# Fitting an antibody to a HicA toxin

A tyrosine on a helix, with acidic side chains a turn away, marks this site on the target, a HicA family toxin of a type II toxin-antitoxin system from Rhodocyclales. The binder is an antibody Fv. All structures and binding effects here come from computation rather than experiment.

Target: MSNKAKQVARLRSLPADFTWDEATRLLKLCGFEQLKSKGGSGRKFRHGSGVKFFAHEPHPEPILKKYALEDLIEALQNAGEIE

Starting design: VH: DVQLQESGPSLVKPSQTLSLTCSVTGDSITFFSWSWIRKFPGNRLEYMGYVNYMGRAYYNPSLKSRISITRDTSKNQYYLDLNSVTTEDTATYYCANQGLEYWGQGTLVTVSA VL: DIVLTQSPATLSVTPGNSVSLSCRASQSVGNDLHWYQQKSHESPRLLIKYSSELESGIPSRFSGSGSGTDFTLSINSVETEDFGMYFCQQDYERLSTFGGGTKLEIK

Co-folded model of the target and the binder:
């Protein structure tokens, strides 16, 4: 099973311990690039198709909340990178 | 930096729809999520809802049947529509980003016959 | 719904003295609790994010502490420009909620 496939399966389970590093690595594997930030905790990403993803980098623990994982799944689906 | 400005009527009659516009400058609204908040007389704040970077909206359950938040990316604006208003909807309405770091100056809307 | 309960409702203080404002959540919000100041005729201003992180440009006399359900905003040596309303806000859930506010007024 590919690294991308393993991370997607993990994301879809909506785990309580999904990290920011896992999210950024998965976004990169799925063709998203991170764009410049204007400060604060907001982080912007764009897919080659034009699909966008935005999230606040978690603080102080690097763990994403369930609703942020749901938004990430939706962005990956809209980009055609996952079903 | 991002700036937000509310616009719309200051007086709305009961049973009508309250409609407000938030104009955003300094960044494109397509990357972010955008909120509406209101402050009642007596200083109580209520988070009304937001529209996300993909155009999907999420609403406070107490308002769900009456509220609509939409956007127009070509105008860099997003909107609040609140149906069937009563005098209890009299408040100062604020637009803000989802992180509530940037706020408009607020607009007082009075609901009165 | 996560209910945030702020106390006291009103706090009277002589400038130069220190105060603490309480915010209690009906369930744990981790560190996703933020503090705002709102003066008359102004929009809310973010003071403290994530319970204890001072926002850029906010005087160091402001500080925050707590996690889970009990949170405190402290103002050391209150200045005359500090009078106004203070709100806590949680964004642990998708839809934020605010506390009822504490009015800080001159004694």
């Amino acid at each position: 099973m590919s690294n991308k496939a393993k991370q997607v399966a993990r994301l879809r389970s909506l785990p309580a311990d999904f990290t920011w590093d896992e999210a950024t690595r998965l976004l990169k594997l799925c063709g998203f690039e991170q764009l410049k930030s204007k400060g604060g905790s907001g982080r912007k990403f764009r897919h080659g198709s034009g699909v966008k993803f935005f999230a606040h980098e978690p603080h102080p623990e690097p763990i994403l909340k369930k609703y942020a994982l749901e938004d990430l799944i939706e962005a990956l689906q809209n980009a055609g990178e996952i079903e | 930096d991002v700036q937000l400005q509310e616009s719309g009527p200051s007086l709305v009659k009961p049973s009508q729809t309250l409609s407000l516009t938030c104009s955003v400058t300094g960044d494109s609204i397509t990357f972010f999520s955008w909120s509406w908040i209101r402050k009642f007389p007596g200083n109580r704040l209520e988070y009304m809802g937001y529209v996300n970077y993909m155009g999907r909206a999420y609403y406070n359950p107490s308002l769900k049947s009456r509220i609509s938040i939409t956007r127009d990316t070509s105008k860099n604006q997003y909107y609040l529509d609140l149906n069937s208003v009563t005098t209890e909807d009299t408040a100062t309405y604020y637009c803000a980003n989802q992180g509530l770091e940037y706020w408009g100056q607020g607009t007082l809307v009075t609901v009165s016959a | 719904d996560i209910v945030l309960t702020q106390s006291p409702a009103t706090l009277s203080v002589t400038p130069g003295n220190s105060v603490s404002l309480s915010c209690r959540a009906s369930q744990s919000v981790g560190n996703d609790l933020h503090w705002y100041q709102q003066k008359s005729h102004e929009s809310p201003r973010l003071l403290i994010k994530y319970s204890s992180e001072l926002e850029s440009g906010i005087p160091s006399r402001f500080s925050g502490s707590g996690s889970g359900t009990d949170f405190t905003l402290s103002i050391n040596s209150v200045e005359t420009e500090d009078f106004g309303m203070y709100f806590c806000q949680q964004d642990y859930e998708r839809l934020s909620t605010f506390g009822g506010g504490t009015k800080l007024e001159i004694k």

Binder residues carry H: (heavy) or L: (light) and are numbered sequentially along each chain. Target residues, such as that tyrosine, Y67, have no prefix. Each step modifies the running best, initially the starting design.

## The light chain around K65 and Y67

Step 1. Would the L:D32Q, L:E53T variant outcompete the running best?

Result: No, it is predicted to lose. L:Q32 hydrogen-bonds to K65 and packs against it, but the aspartate's salt bridge is gone, and L:T53 loses the hydrogen bond to H59. Either loss could be responsible.

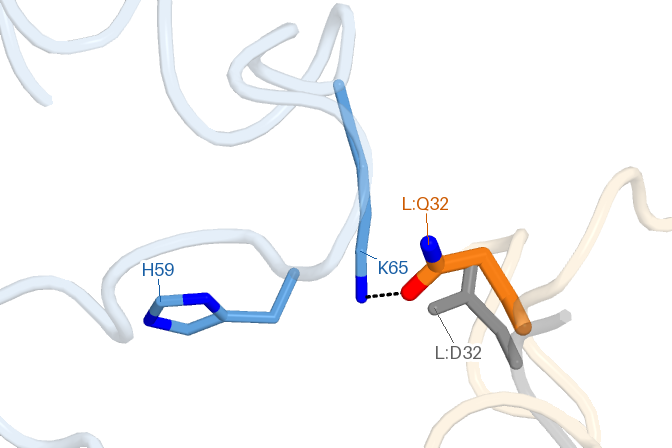
L:D32Q near H59 and K65, with the old side chain gray, the new one orange and target residues blue. Here and below, any dashes link polar atoms that lie close in one sampled model; the text counts only contacts that most of the models share.

Step 2. Do H:T30E and L:Y92D undermine what the running best does well?

Result: No, predicted binding keeps pace, though the pair is not kept. Salt bridges replace H:T30's hydrogen bond to K52 and L:Y92's packing against K65. The new charge pairs may only repay the cost of shedding water.

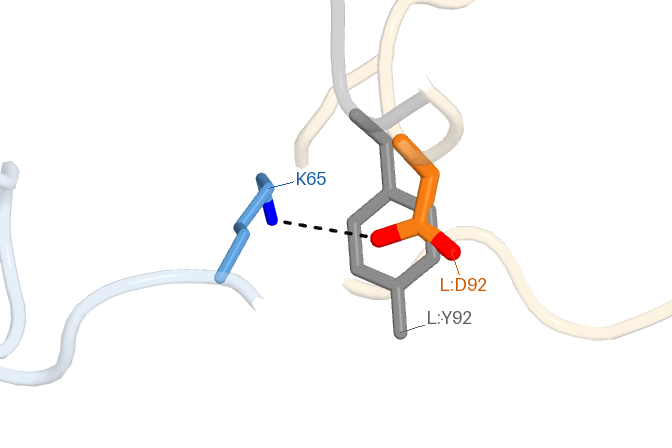
L:Y92D beside K65.

Step 3. Do L:Y50D and L:R94L tend to improve or spoil binding?

Result: They spoil predicted binding badly, and no reliable pose emerges. In the running best, L:Y50 hydrogen-bonds to S41 and rests on H59, while L:R94 lies against Y67, bonds to its backbone and forms salt bridges with E70 and D71. Aspartate lacks the ring and leucine the charge, so both may contribute.

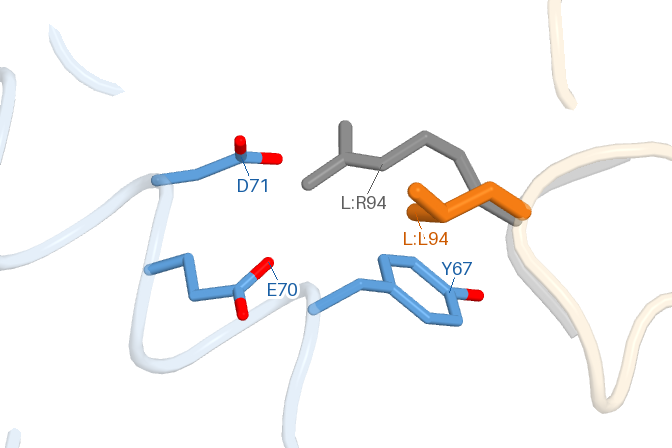
L:R94L laid onto the earlier design's pose, with Y67, E70 and D71.

## The target's strands and their neighbors

Step 4. Would H:F31L with L:Y50L beat the running best?

Result: No, it is expected to lose heavily, and its placement is uncertain. H:F31 originally lies across L35, K44, R46 and K52. Lysine and arginine have long hydrocarbon stems, which a flat ring may cover better than leucine does. The ring against H59 is removed too.

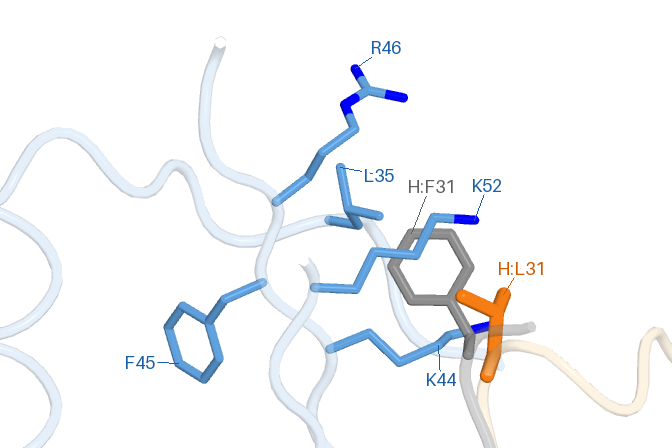
H:F31L among L35, K44, F45, R46 and K52.

Step 5. Do H:F31I and H:A57P undercut the running best?

Result: Yes, modelled binding weakens. H:I31 keeps only K44 from the phenylalanine's patch, while neither H:A57 nor H:P57 steadily touches the target. Lost packing is a likely cause, although proline could also strain its loop.

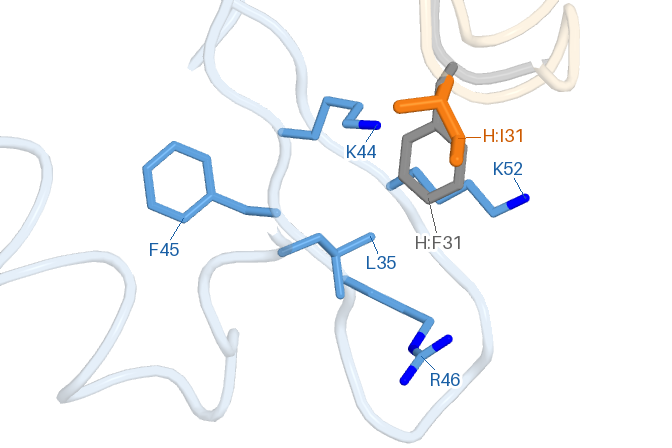
H:F31I with L35, K44, F45, R46 and K52.

Step 6. Do H:D27S and L:D91F help or harm binding?

Result: They are predicted to harm it. H:S27 gives up the salt bridge to K38, whereas L:F91 retains its backbone hydrogen bond to Y67. That suggests the lost salt bridge matters, without excluding a cost from the bulky ring.

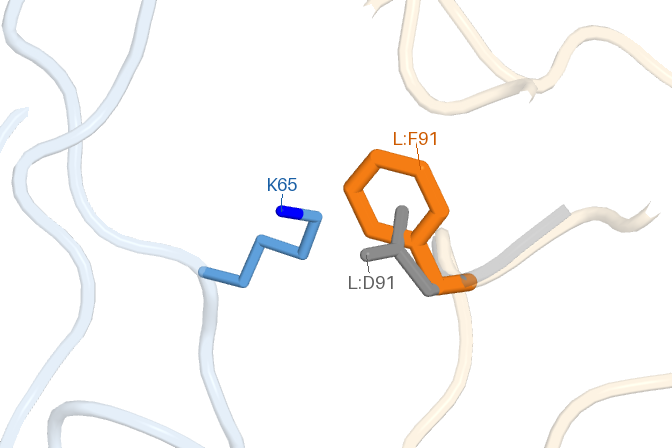
L:D91F beside K65.

Step 7. Would L:D91A with L:Y92H outcompete the running best?

Result: Plausibly not; they are computed to be evenly matched, and the running best stays. L:D91's backbone bond to Y67 and L:Y92's packing against K65 fade to glancing contacts, so neither seems essential in this design.

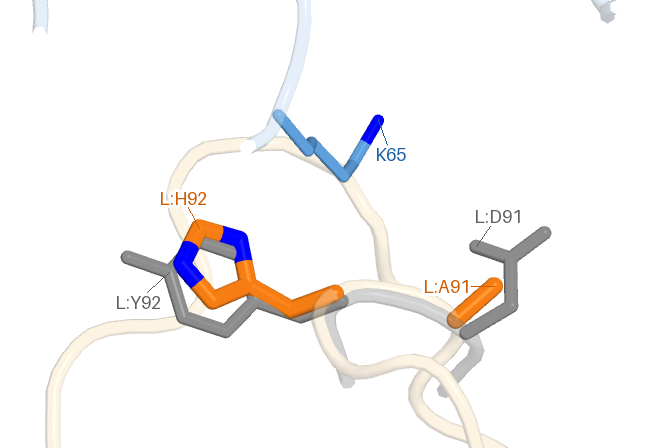
L:D91A and L:Y92H near K65.

Step 8. Do H:Y53R and L:E53S undermine the existing fit?

Result: Yes, predicted binding falls. Like the tyrosine, H:R53 packs along K52, F53 and F54, and it adds hydrogen bonds to the K52 and F54 backbones. H:N52 gains a bond to E74 and H:M54 meets N78, but L:S53 now only grazes H59. That lost hydrogen bond, or a positive charge beside K52, may outweigh the gains.

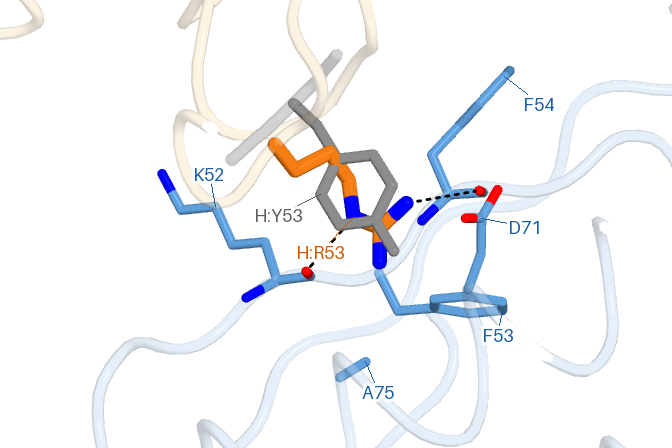
H:Y53R with K52, F53, F54, D71 and A75.

Step 9. Do H:F31I and L:R94T improve or spoil binding?

Result: Computed binding suffers severely, leaving no dependable pose. H:F31I accompanies a milder loss in step 5, so the further damage plausibly comes from threonine's inability to pair with E70 and D71.

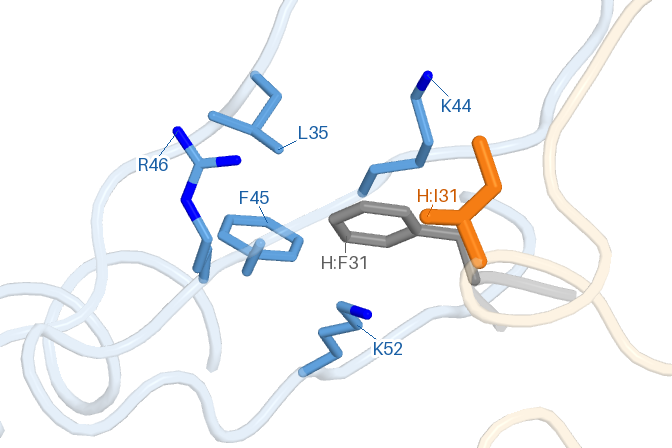
H:F31I laid onto the earlier design's pose, with L35, K44, F45, R46 and K52.

Step 10. Would H:F31H with L:R94L win against the running best?

Result: No, it is predicted to fall far behind, and its contacts cannot be trusted. Histidine offers the patch around K44 a smaller, more polar ring, while leucine leaves the acidic helix without its arginine. Their effects cannot be separated.

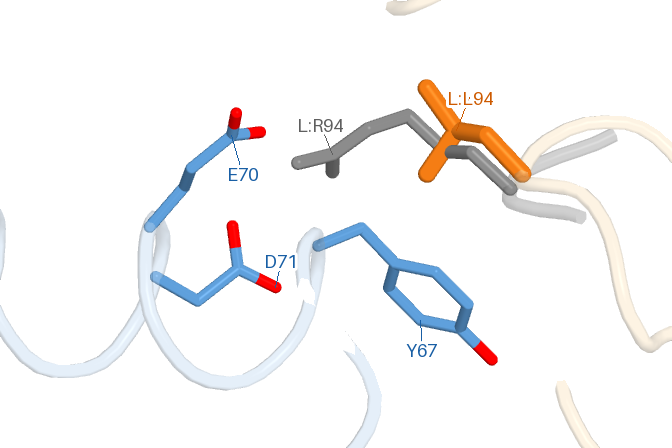
L:R94L placed on the earlier design's pose, near Y67, E70 and D71.

Step 11. Do H:Y53G and L:R94T erode the running best's strengths?

Result: Yes, expected binding drops sharply, with no settled pose. Glycine has no side chain to lay along K52, F53 and F54, and threonine has no charge, so strand and helix contacts probably suffer together.

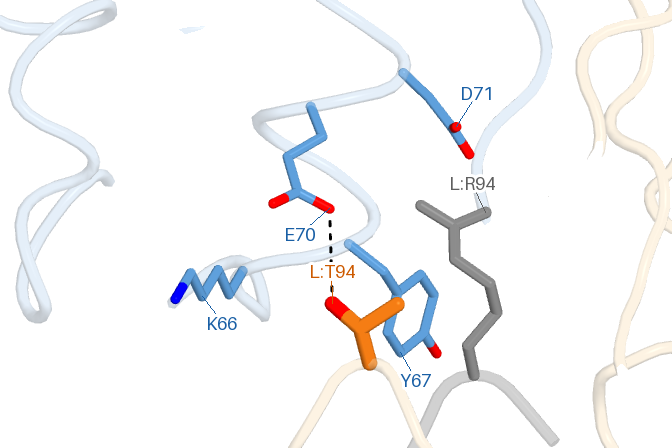
L:R94T with K66, Y67, E70 and D71.

Step 12. Are H:Y53L and L:D32H likely to strengthen or weaken binding?

Result: They greatly weaken modelled binding, and the arrangement is unresolved. The pair removes the ring against the strand and the acid paired with K65. Retaining L:R94 is apparently not enough to compensate.

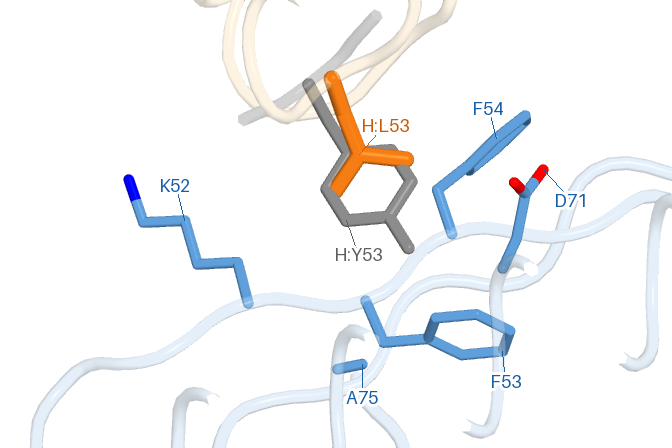
H:Y53L near K52, F53, F54, D71 and A75.

Step 13. Would H:G26S with H:F31L outcompete the running best?

Result: No, it is expected to lose. H:L31 holds K44 and K52 but releases L35 and R46, while H:S26 forfeits only a faint touch on K38. Despite new packing of H:M54 against N78 and L:E53 against H59, reduced coverage of the H:F31 patch again looks costly.

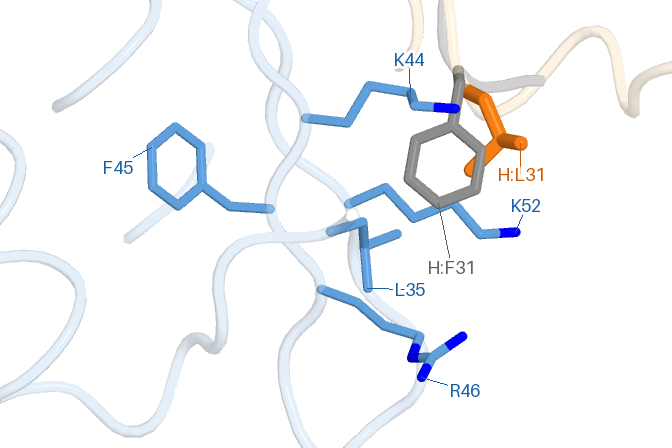
H:F31L beside L35, K44, F45, R46 and K52.

## The heavy-chain loops around K52 and E74

Step 14. Do H:S28D and H:M54N undermine what the running best does well?

Result: No, they are predicted to build on it, and both are carried forward. H:N54 trades methionine's packing against E74 for a hydrogen bond to the K52 backbone, while H:T30 loses its bond to K52. A small amide plausibly suits an exposed strand backbone. H:D28, like the serine, makes no stable contact, though its charge might help near this lysine-rich surface.

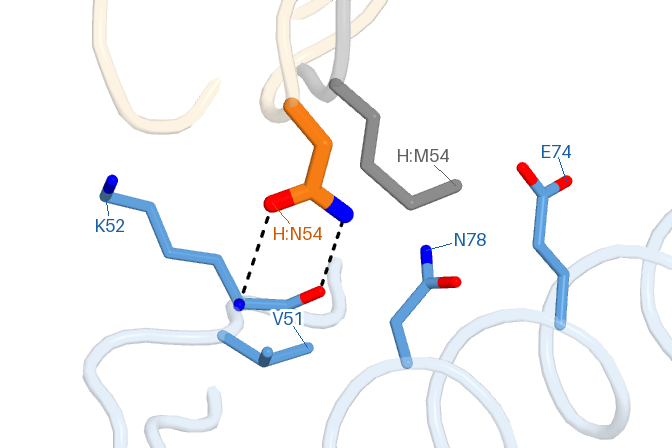
H:M54N with V51, K52, E74 and N78.

Step 15. Do H:Y58R and L:Y50F tend to improve or spoil binding?

Result: They spoil predicted binding badly, and no trustworthy pose remains. In the running best, H:Y58 hydrogen-bonds to E74 and L:Y50 rests on H59. Arginine could in principle pair with E74 and phenylalanine keeps a ring, so the contacts do not explain so large a loss.

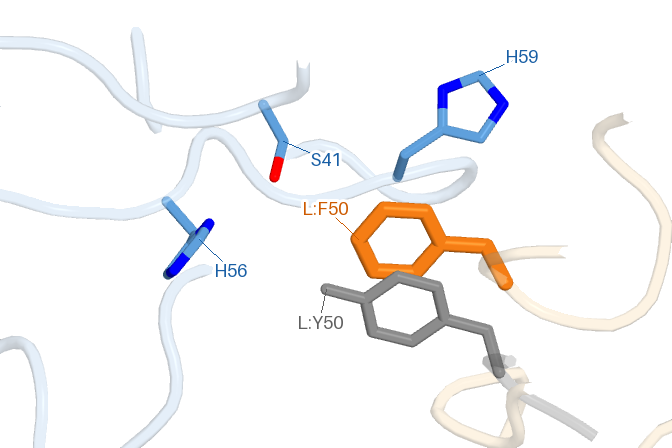
L:Y50F near S41, H56 and H59.

Step 16. Would H:F32Y with H:Y53F beat the running best?

Result: Plausibly not; predictions put them level, and neither substitution is kept. H:Y32 still packs against K44 and F54 and adds a hydrogen bond to K44. H:F53 preserves the strand packing and reaches D71, while H:T30 settles against K52. The rings seem to matter more than their hydroxyls.

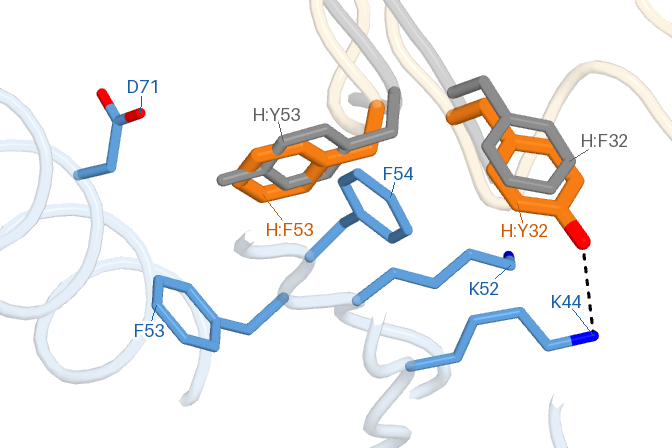
H:Y53F and H:F32Y with K44, K52, F53, F54 and D71.

Step 17. Do H:N54A and L:D91S undercut the running best?

Result: Yes, computed binding declines. H:A54 loses the bond to the K52 backbone. L:D91, which in the running best holds K65 by a salt bridge and a backbone hydrogen bond, becomes a serine whose backbone bonds to Y67. Either loss may outweigh the renewed contacts of H:T30 with K52 and L:Y92 with K65.

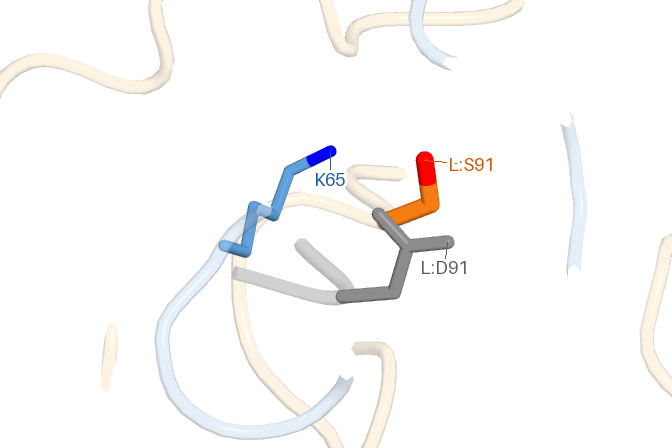
L:D91S beside K65.

Step 18. Do H:R56Y and H:Q98K help or harm binding?

Result: They are predicted to help, and both are kept. H:Y56 gives up the salt bridge to E74 but packs against E74 and N78, hydrogen-bonding to the latter. Where glutamine has no lasting contact, H:K98 lies against Y67 and hydrogen-bonds to it. Bonds also appear from L:N31 to the H59 backbone and from L:D91 to Y67. Broader coverage of the helix may explain the gain, which cannot be credited to either substitution alone.

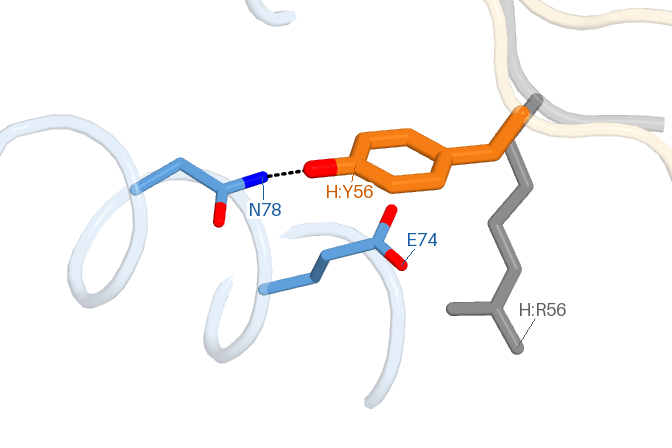
H:R56Y with E74 and N78.

## The whole interface

The overall best design carries H:S28D, H:M54N, H:R56Y and H:Q98K. It is predicted to bind far better than the start, with a confidently modelled interface.

Final design: VH: DVQLQESGPSLVKPSQTLSLTCSVTGDDITFFSWSWIRKFPGNRLEYMGYVNYNGYAYYNPSLKSRISITRDTSKNQYYLDLNSVTTEDTATYYCANKGLEYWGQGTLVTVSA VL: DIVLTQSPATLSVTPGNSVSLSCRASQSVGNDLHWYQQKSHESPRLLIKYSSELESGIPSRFSGSGSGTDFTLSINSVETEDFGMYFCQQDYERLSTFGGGTKLEIK

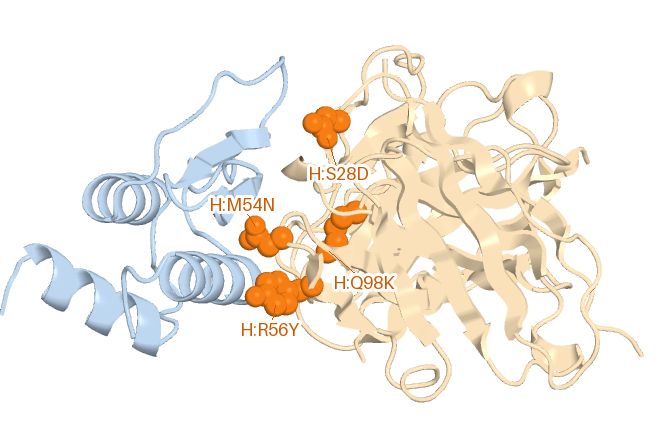
The final complex, with the target pale blue, the binder pale orange and side chains that differ from the start as orange spheres.

Against the target's strands, the predictions favor aromatic rings at H:F31, H:F32 and H:Y53, with an amide at H:N54 to meet the K52 backbone. Along the helix, they favor L:R94 facing E70 and D71, H:K98 against Y67, and the tyrosines H:Y56 and H:Y58 around E74 and N78. At the target's loops, they favor acids, H:D27 for K38 and L:D32 for K65, with L:Y50 and L:E53 beside H59. H:T30 and L:Y92 appear more forgiving.

Because the substitutions come in pairs, each preference is an inference. The most consistent predicted warnings are against replacing H:F31 or L:Y50, removing the ring at H:Y53, and putting a shorter, neutral side chain in place of L:R94.